User: The target is a DUF4325 domain-containing protein from Candidatus Altarchaeales: MKEINVSIFQILKRDIGGYRHEIQYIRNTIEEKMQSAKENVKVINVDFKEITLVTHSFADEIFSVKEGFEKQNKKVEFINMNDDVRKMIEIIHRRRPYILKNREEAISKHTYPDADKIIRVVAN
The starting antibody Fv is: VH: QVQLQESGPGLVKPSETLSLTCTVSGGSISSSRSRWGWIRQPPGKGLEWIGSIFSGEFILYNPSLKSRVTISVDTSKNQFSLKMNSMTAADTAVYYCARGRSSSSSSRSSSYAFVFHYWGQGTLVTVSS VL: QSALTQPPSVSGAPGQRVAISCTGSSANMEEVLSIHWYQQLPRTAPKLLIYGNKKRPSGVPDRFSGSQSGTSASLVITGLQPEDEADYFCQSLDFLLERSVFGTGTKVTVL

Modelled complex:
């Protein structure tokens, strides 16, 4: 079974996963490694080694990447998370149904679709 | 030894913009694990975190201040700066710049990202007509 | 609203033990993140005293110690000395709001 590894620290050169747009670099790296693989890739390891903090926006977007590749029948694993990063990912995972509903409501009311604000409101 | 020095005006008129600069010596502002912050303290009161810079490029703000605060970095001068718009009397405070610990440990807690090991002397900013 | 709450003041005689509590109040958080402590002598910048609940930076006497249980933390000073008269602030990360929060502060008076 072919698998690939993608290092967040090596892509960002920073120990903080901060901006939502930075996830596109990770998505691009996954696609490049899958395209250059000689066999069909089944497992994608997203490696959090040396990452000390992720923001809500970063975690939300990396989870969207996971969901997107899982629709293509790939298994996406988040590995080597410290305890606090794992807790952030778990919080975002629990709250994604509410995040998605609130984003649709905000768009229909012409409000600002800021995932960080939506997450914080739901966390109440 | 790491040293930090705040510079800027001590007096600001209401509604004007505060501009402060922190000059750093003894360490690089842009290293991959560097942490820098602005904190203020109204006279006789507690500390309020304003915002932090991570690795010279990622910036996180106190949500209660975010709408009127901009933090920026000048890596060529090894400086970082604070701008705060629409100053009022409530913004009268001592403003500190500070540096967090650079760490190579991969198991450190996220809360360590906001620990400040080195502080400037602080600069009093008074907002008055 | 939910700040880290500290008693406004504590006092003790030289040689005595004093303790400073730091209590977070967040109904939606399952665990309190690490607590850090700063000492602020009069008219000076804060100085890091304890980080990661109980770790002391180099140069901090071992009569300063910290602990954490649930949503509360404590700084203990044993063998209280006149130079310990200062303000003490706790600090933590508010995980839900992604901001650093300082406690309300405690004045330690040496009698």
């Amino acid at each position: 079974m072919k698998e690939i590894n993608v290092s967040i620290f090596q892509i960002l050169k920073r120990d903080i996963g901060g901006y939502r747009h930075e996830i596109q670099y990770i998505r691009n790296t996954i696609e490049e490694k899958m395209q250059s693989a000689k066999e069909n890739v089944k497992v994608i390891n997203v490696d959090f080694k040396e990452i000390t903090l992720v923001t809500h926006s970063f975690a939300d977007e990396i989870f969207s990447v996971k969901e997107g590749f899982e629709k293509q029948n790939k298994k996406v694993e988040f590995i080597n998370m410290n305890d606090d990063v794992r807790k952030m990912i778990e919080i975002i995972h629990r709250r994604r149904p509410y995040i998605l509903k609130n984003r649709e409501e905000a768009i229909s009311k012409h409000t600002y679709p800021d995932a960080d604000k939506i997450i914080r409101v739901v966390a109440n | 030894q790491v040293q930090l020095q705040e510079s800027g005006p001590g007096l600001v008129k209401p509604s004007e913009t505060l501009s402060l600069t922190c000059t750093v010596s003894g360490g690089s502002i842009s290293s991959s694990r560097s942490r820098w912050g602005w904190i203020r303290q109204p006279p006789g009161k507690g500390l309020e975190w304003i915002g932090s810079i991570f690795s010279g490029e990622f910036i996180l703000y106190n949500p209660s201040l975010k709408s009127r605060v901009t933090i920026s970095v000048d890596t060529s001068k090894n400086q970082f700066s604070l701008k705060m718009n629409s100053m009022t009397a409530a913004d009268t405070a001592v403003y500190y710049c500070a540096r967090g610990r650079s760490s190579s440990s991969s198991s450190r807690s996220s809360s360590y990202a906001f620990v400040f090991h080195y502080w400037g002397q602080g600069t009093l900013v008074t907002v008055s007509s | 609203q939910s700040a880290l709450t500290q008693p406004p003041s504590v006092s003790g005689a030289p040689g005595q033990r004093v303790a400073i509590s730091c209590t977070g109040s967040s109904a939606n958080m399952e665990e309190v993140l690490s607590i850090h402590w700063y000492q602020q002598l009069p008219r000076t910048a804060p100085k890091l005293l304890i980080y990661g609940n109980k770790k002391r930076p180099s140069g901090v006497p071992d009569r300063f110690s910290g602990s954490q249980s649930g949503t509360s933390a404590s700084l203990v000073i044993t063998g209280l000395q006149p130079e310990d008269e200062a303000d003490y602030f706790c600090q933590s990360l508010d995980f839900l709001l992604e901001r650093s929060v300082f406690g309300t502060g405690t004045k330690v008076t040496v009698l």
How does it sit?

Advisor: Every structure and binding verdict here is computed, not measured. Numbering is sequential along each chain; antibody residues carry VH or VL, and unlabelled residues are the target's.

In CDR-H1, VH R33 and R35 form salt bridges with E50 and D15. In CDR-H2, VH F54, S55, E57 and F58 cover the loop from R14 to Y19. CDR-H3 rests on L53. In CDR-L3, VL F95 lies against helical K87, M88 and I91, its backbone hydrogen-bonded to H56.

User: Would you keep VH S32R/R35Y/F58I or drop it?

Advisor: Drop it; predicted binding suffers badly. VH R32 only grazes D15, and VH Y35 loses the D15 salt bridge and a hydrogen bond to T52. As the pose shifts, VH I58 keeps R14 and Y19 but lets go of I16, G18 and T55. The lost charge pair may matter, but no mutation is isolated.

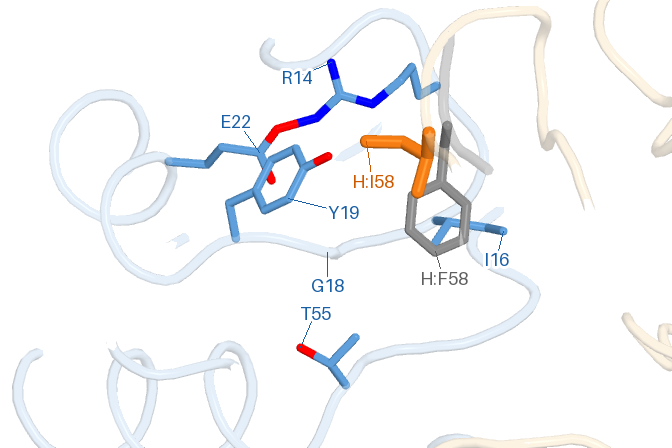
VH F58I beside R14, I16, Y19 and T55, with the old side chain gray, the new one orange and target residues blue. Only one of the repeated predictions is pictured each time, with dashes for its possible hydrogen bonds; only those that persist from model to model count as bonds in the text.

User: Could VH S32L/F58H/S111K give a tighter hold?

Advisor: No, a far looser one is predicted, with no reliable pose. Both serines were peripheral, so the more polar ring replacing well-packed VH F58 is a suspect, though contacts cannot confirm it.

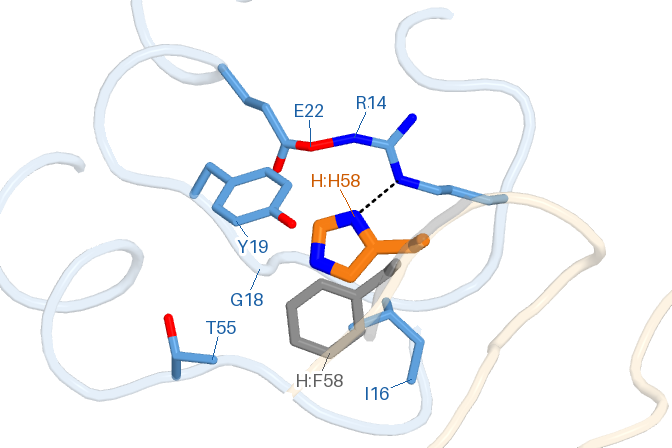
VH F58H near R14, I16 and Y19.

User: If we make VH E57P/A113G/VL F95K, do we lose affinity?

Advisor: Yes, predicted affinity falls steeply. VH P57 cannot form the R14 salt bridge, VH G113 leaves L53, and VL K95 merely brushes H56 and M88. A charge probably suits that largely hydrophobic helix face poorly.

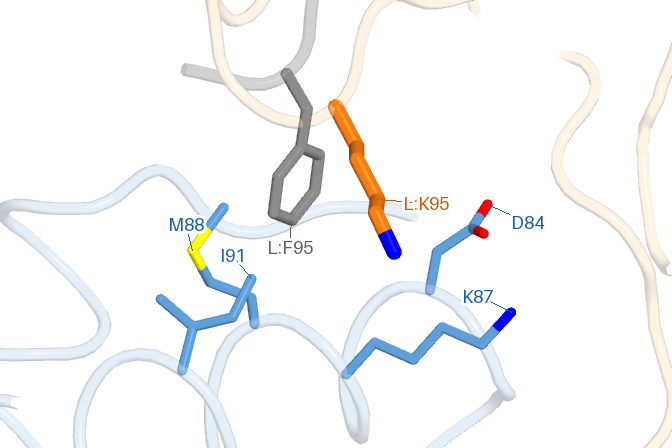
VL F95K near K87, M88 and I91.

User: After VH S32Y/S55V/S109D, how well does it bind?

Advisor: Much less well, as modelled. VH Y32 only skims F9, and VH 109 in CDR-H3 stays out of contact. VH V55 loses R14, as does VH F58 in the shifted pose, so the branched valine may fit badly there.

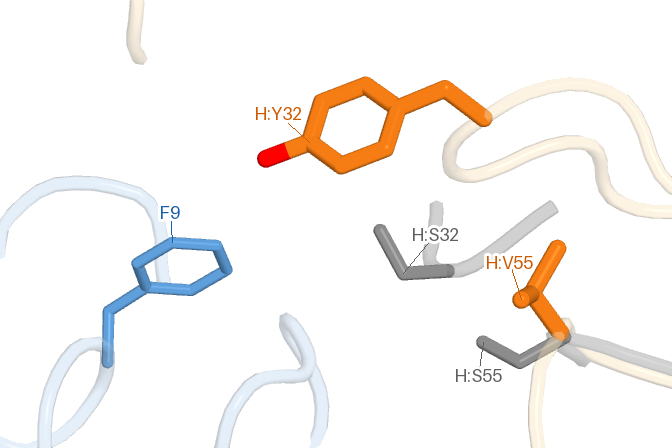
VH S32Y/S55V with F9, the old binder laid onto the new pose.

User: Tell me plainly whether VH R35Y/S55E/F58R helps or harms.

Advisor: It harms predicted binding severely, and no dependable pose emerges. It removes the arginine paired with D15 and puts another where a ring lay against R14, plausibly adding repulsion.

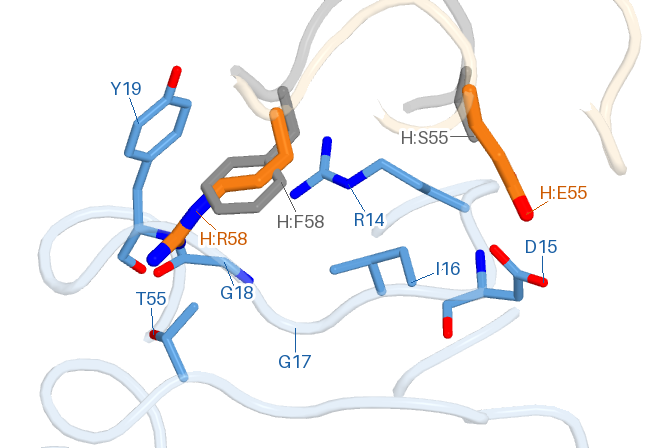
VH S55E/F58R near R14, D15 and Y19, laid onto the earlier pose.

User: Does VH F58M/A113W/VL E98W retain, exceed or fall short of the incumbent's binding?

Advisor: It falls far short in the prediction. VH M58 loses R14 and T55, while VH W113 adds I16 to L53. VL W98 trades an H56 hydrogen bond and an R120 salt bridge for packing on L53, V54 and M88. The added bulk may force the accompanying pose shift, which costs VL F95 its H56 bond.

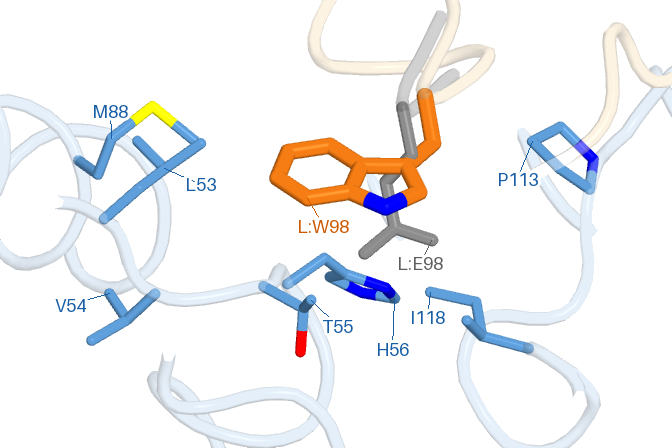
VL E98W near L53, T55, H56 and M88, the old binder laid onto the new pose.

User: Keep or drop VH F58I/S109T/VL E31Y?

Advisor: Keep it; predicted binding improves, making this the incumbent. In CDR-L1, VL E31 only grazed K87, whereas the tyrosine packs on I91. VH I58 holds R14, I16, G18 and Y19, and VH T109 makes no lasting contact. The pose adjusts, and the VL E30 backbone bonds to K87. Better coverage of the helix is a plausible cause. VH F58I also appeared in the first mutant, so its companions evidently matter.

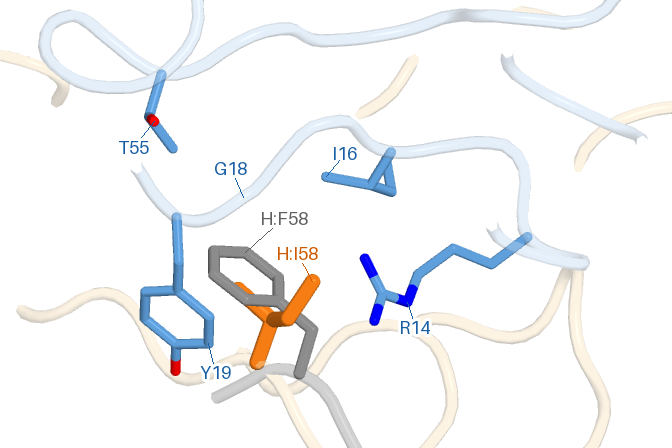
VH F58I among R14, I16, G18, Y19 and T55.

User: Could VH I58E/VL E30Y/F95M tighten the hold?

Advisor: No, the computed hold is far looser, without a trustworthy pose. VH I58 and VL F95 both supplied hydrophobic packing, which glutamate especially would struggle to replace. Any effect on the VL E30 backbone bond is unknown.

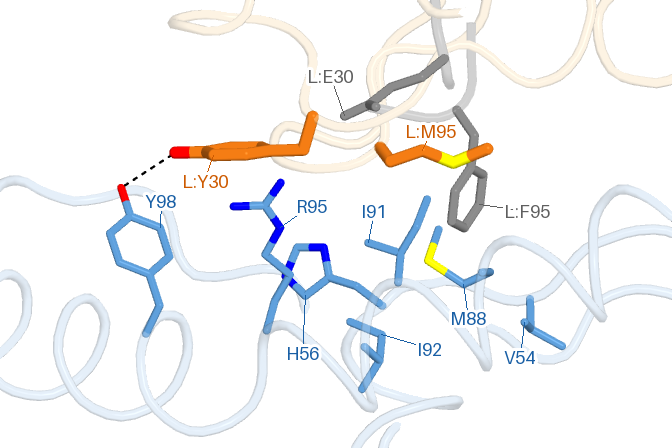
VL E30Y/F95M near H56, M88, I91 and R95.

User: Do we lose affinity with VH S32P/VL Y31F/S34G?

Advisor: Yes, it is predicted to fall. VH P32 stays peripheral, VL F31 leaves I91 as the pose moves, and VL G34 loses the serine's backbone and side-chain hydrogen bonds to D84. A small hydroxyl seems to suit that acid.

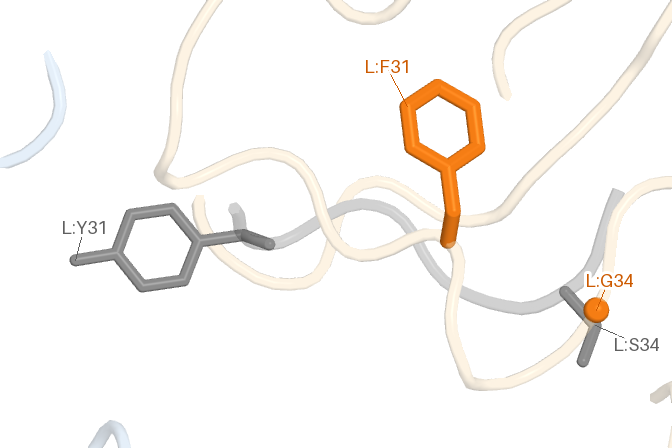
VL Y31F/S34G, the old binder laid onto the new pose, with no target residue close enough to draw.

User: How well does VH S111N/VL S34K/F95W bind?

Advisor: Less well than the incumbent, by prediction. VH N111 gains a backbone bond to D84, but VL K34 loses that residue despite its opposite charge. VL W95 moves toward L53 and D84, keeping M88 but abandoning H56, I91 and I92. It may be too large for the site.

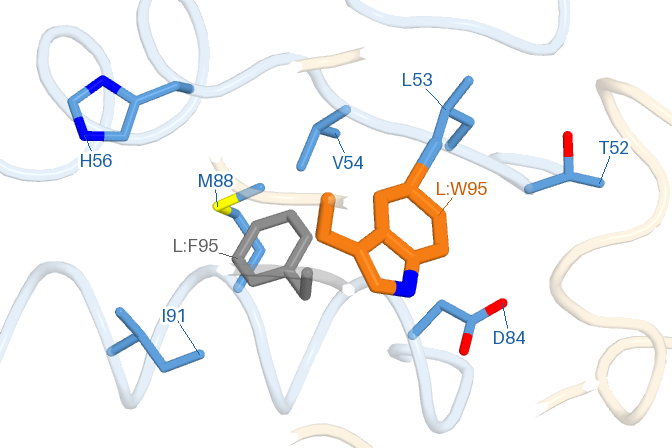
VL F95W near L53, H56, D84, M88 and I91.

User: Does VH S55T/VL Y31D/F95I help or harm?

Advisor: Neither, really; predicted binding is about level, and the incumbent stays. VH T55 still packs on R14. VL D31 loses I91, but VL I95 keeps both I91 and the backbone bond to H56. New CDR-H1 contacts with D15 may offset the losses.

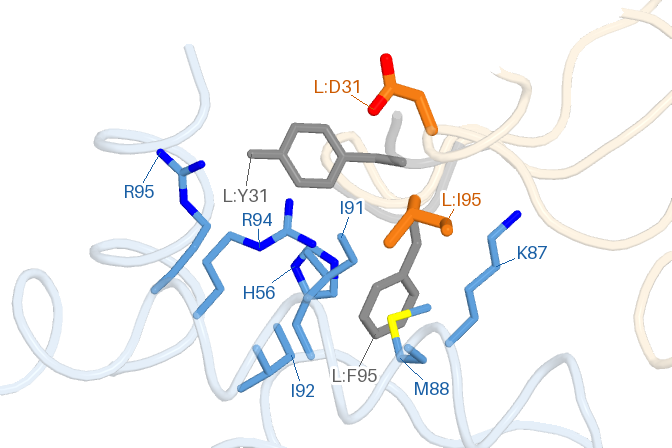
VL Y31D/F95I near H56, K87, I91 and R95.

User: How does VH R35K/L60F/VL L33D measure against the incumbent?

Advisor: It falls far short as modelled, in a different pose. VH K35 keeps the charge yet loses D15 and T52, perhaps lacking arginine's reach. VH F60 in CDR-H2, formerly a leucine skimming L53 and T55, meets Y19. VL D33 swaps packing on D84, K87 and M88 for a salt bridge with R95, possibly repelled by D84.

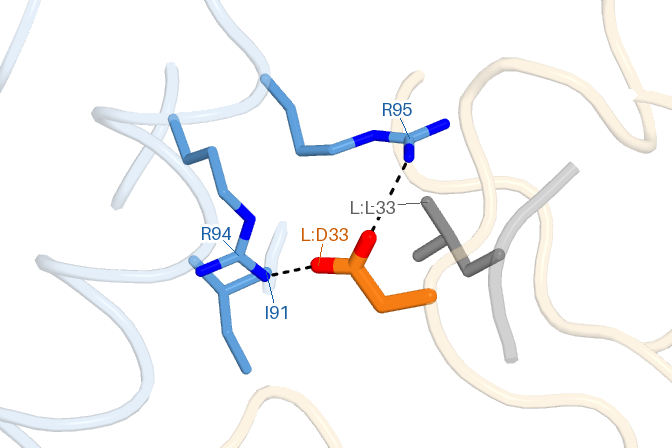
VL L33D near I91, R94 and R95, the old binder laid onto the new pose.

User: Would you keep VH R35M/L60R/VL L93A?

Advisor: Drop it; predicted binding suffers heavily, and the pose is unresolved. Both leucines made only glancing contacts, while methionine cannot pair with D15. That again suggests VH R35 matters, without proving it.

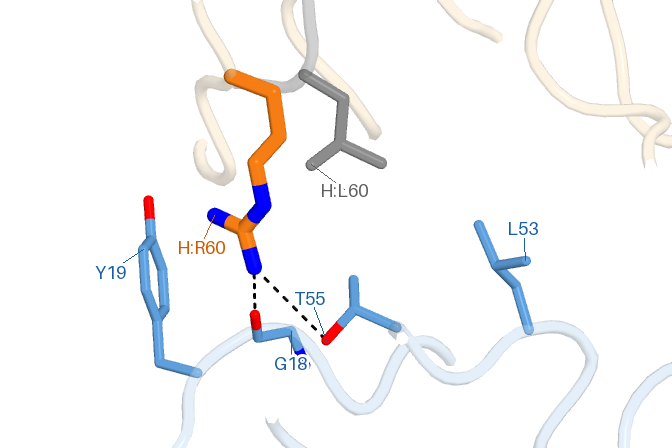
VH L60R near Y19, L53 and T55.

User: Could VH R101G/VL L93F/F95I give a tighter hold?

Advisor: Yes, a tighter one is predicted, and it becomes the incumbent. VL F93 packs on M88, which leucine only brushed. VL I95 retains H56, M88 and I91 but loses I92. VH 101 in CDR-H3 has no steady contact before or after, so any effect is probably indirect. With a pose shift, the VH I59 backbone bonds to Y19, while VH I58 leaves I16. The ring and the isoleucine may share the helix face well.

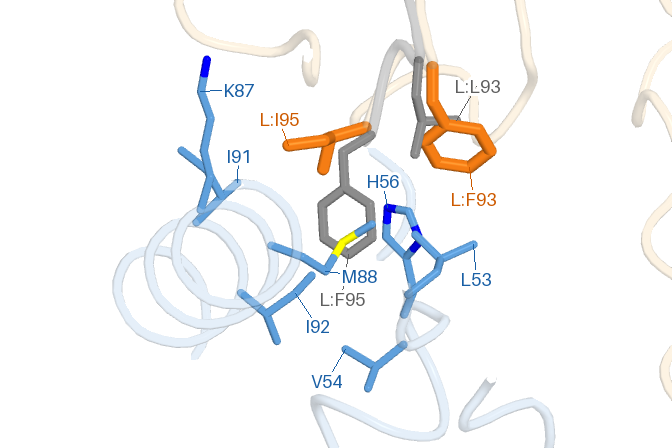
VL L93F/F95I near L53, H56, M88 and I91.

User: If we make VH I58F/VL L33F/F93M, do we lose affinity?

Advisor: Yes, computed affinity falls. VH F58 regains I16 and T55, and VL F33 adds L53 to D84 and K87. However, VL M93 leaves M88 for L53, and the VH I59 bond to Y19 disappears. Those losses may outweigh the extra packing.

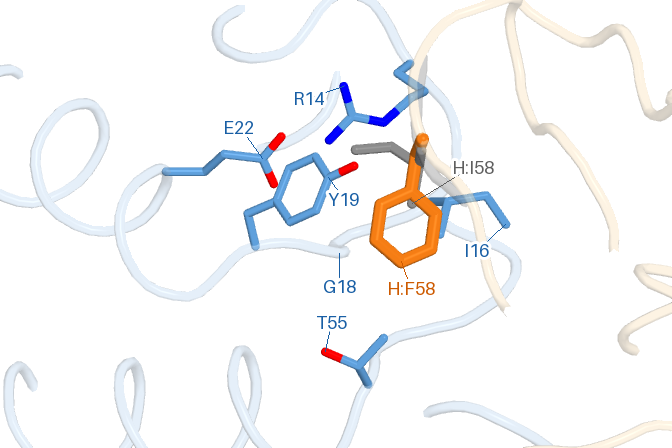
VH I58F among R14, I16, Y19 and T55.

User: After VH F54G/L60I/S110D, how well does it bind?

Advisor: Much less well, the prediction says. VH G54 gives up I16, VH I60 moves from T55 to I16 and I119, and VH D110 loses a faint touch on D15 and T52. The shifted pose also breaks the salt bridge from VH E57 to R14. Removing the ring probably undermines the grip on this loop.

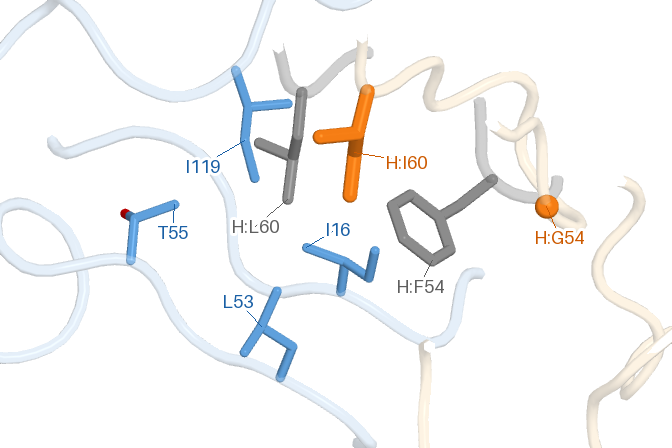
VH F54G/L60I near I16, T55 and I119, with L53 also drawn.

User: Which design is best overall, and what does this target want?

Advisor: The best carries VH F58I/R101G/S109T/VL E31Y/L93F/F95I: VH: QVQLQESGPGLVKPSETLSLTCTVSGGSISSSRSRWGWIRQPPGKGLEWIGSIFSGEIILYNPSLKSRVTISVDTSKNQFSLKMNSMTAADTAVYYCARGGSSSSSSRTSSYAFVFHYWGQGTLVTVSS VL: QSALTQPPSVSGAPGQRVAISCTGSSANMEYVLSIHWYQQLPRTAPKLLIYGNKKRPSGVPDRFSGSQSGTSASLVITGLQPEDEADYFCQSFDILLERSVFGTGTKVTVL

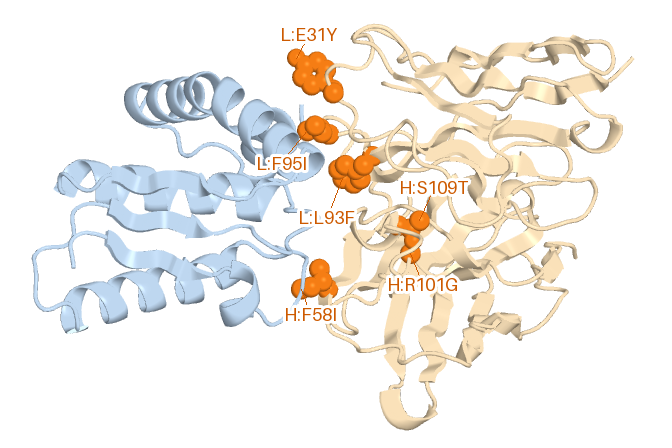
The final complex, target pale blue and binder pale orange, with side chains that differ from the start as orange spheres.

Its predicted binding is far better than the start's, with moderate confidence in the interface. Mutations always came in threes, so individual preferences are inferences.

Along the target's loops, the predictions favor arginines at VH 33 and 35 for E50 and D15, an acid at VH 57 for R14, a ring at VH 54 on I16, and serine or threonine at VH 55. They favor isoleucine at VH 58 against R14, G18 and Y19, with VH A113 and F114 on L53.

On the helix, they favor phenylalanine at VL 93 and isoleucine at VL 95 over M88 and I91, with the backbone bond to H56 intact. VL Y31 adds packing on I91 but seems replaceable. VL L33 and S34 suit D84, while the CDR-L1 backbone holds K87.

They disfavor replacing VH R35, even with lysine, charging VH 58 or VL 95, and crowding the interface with tryptophan.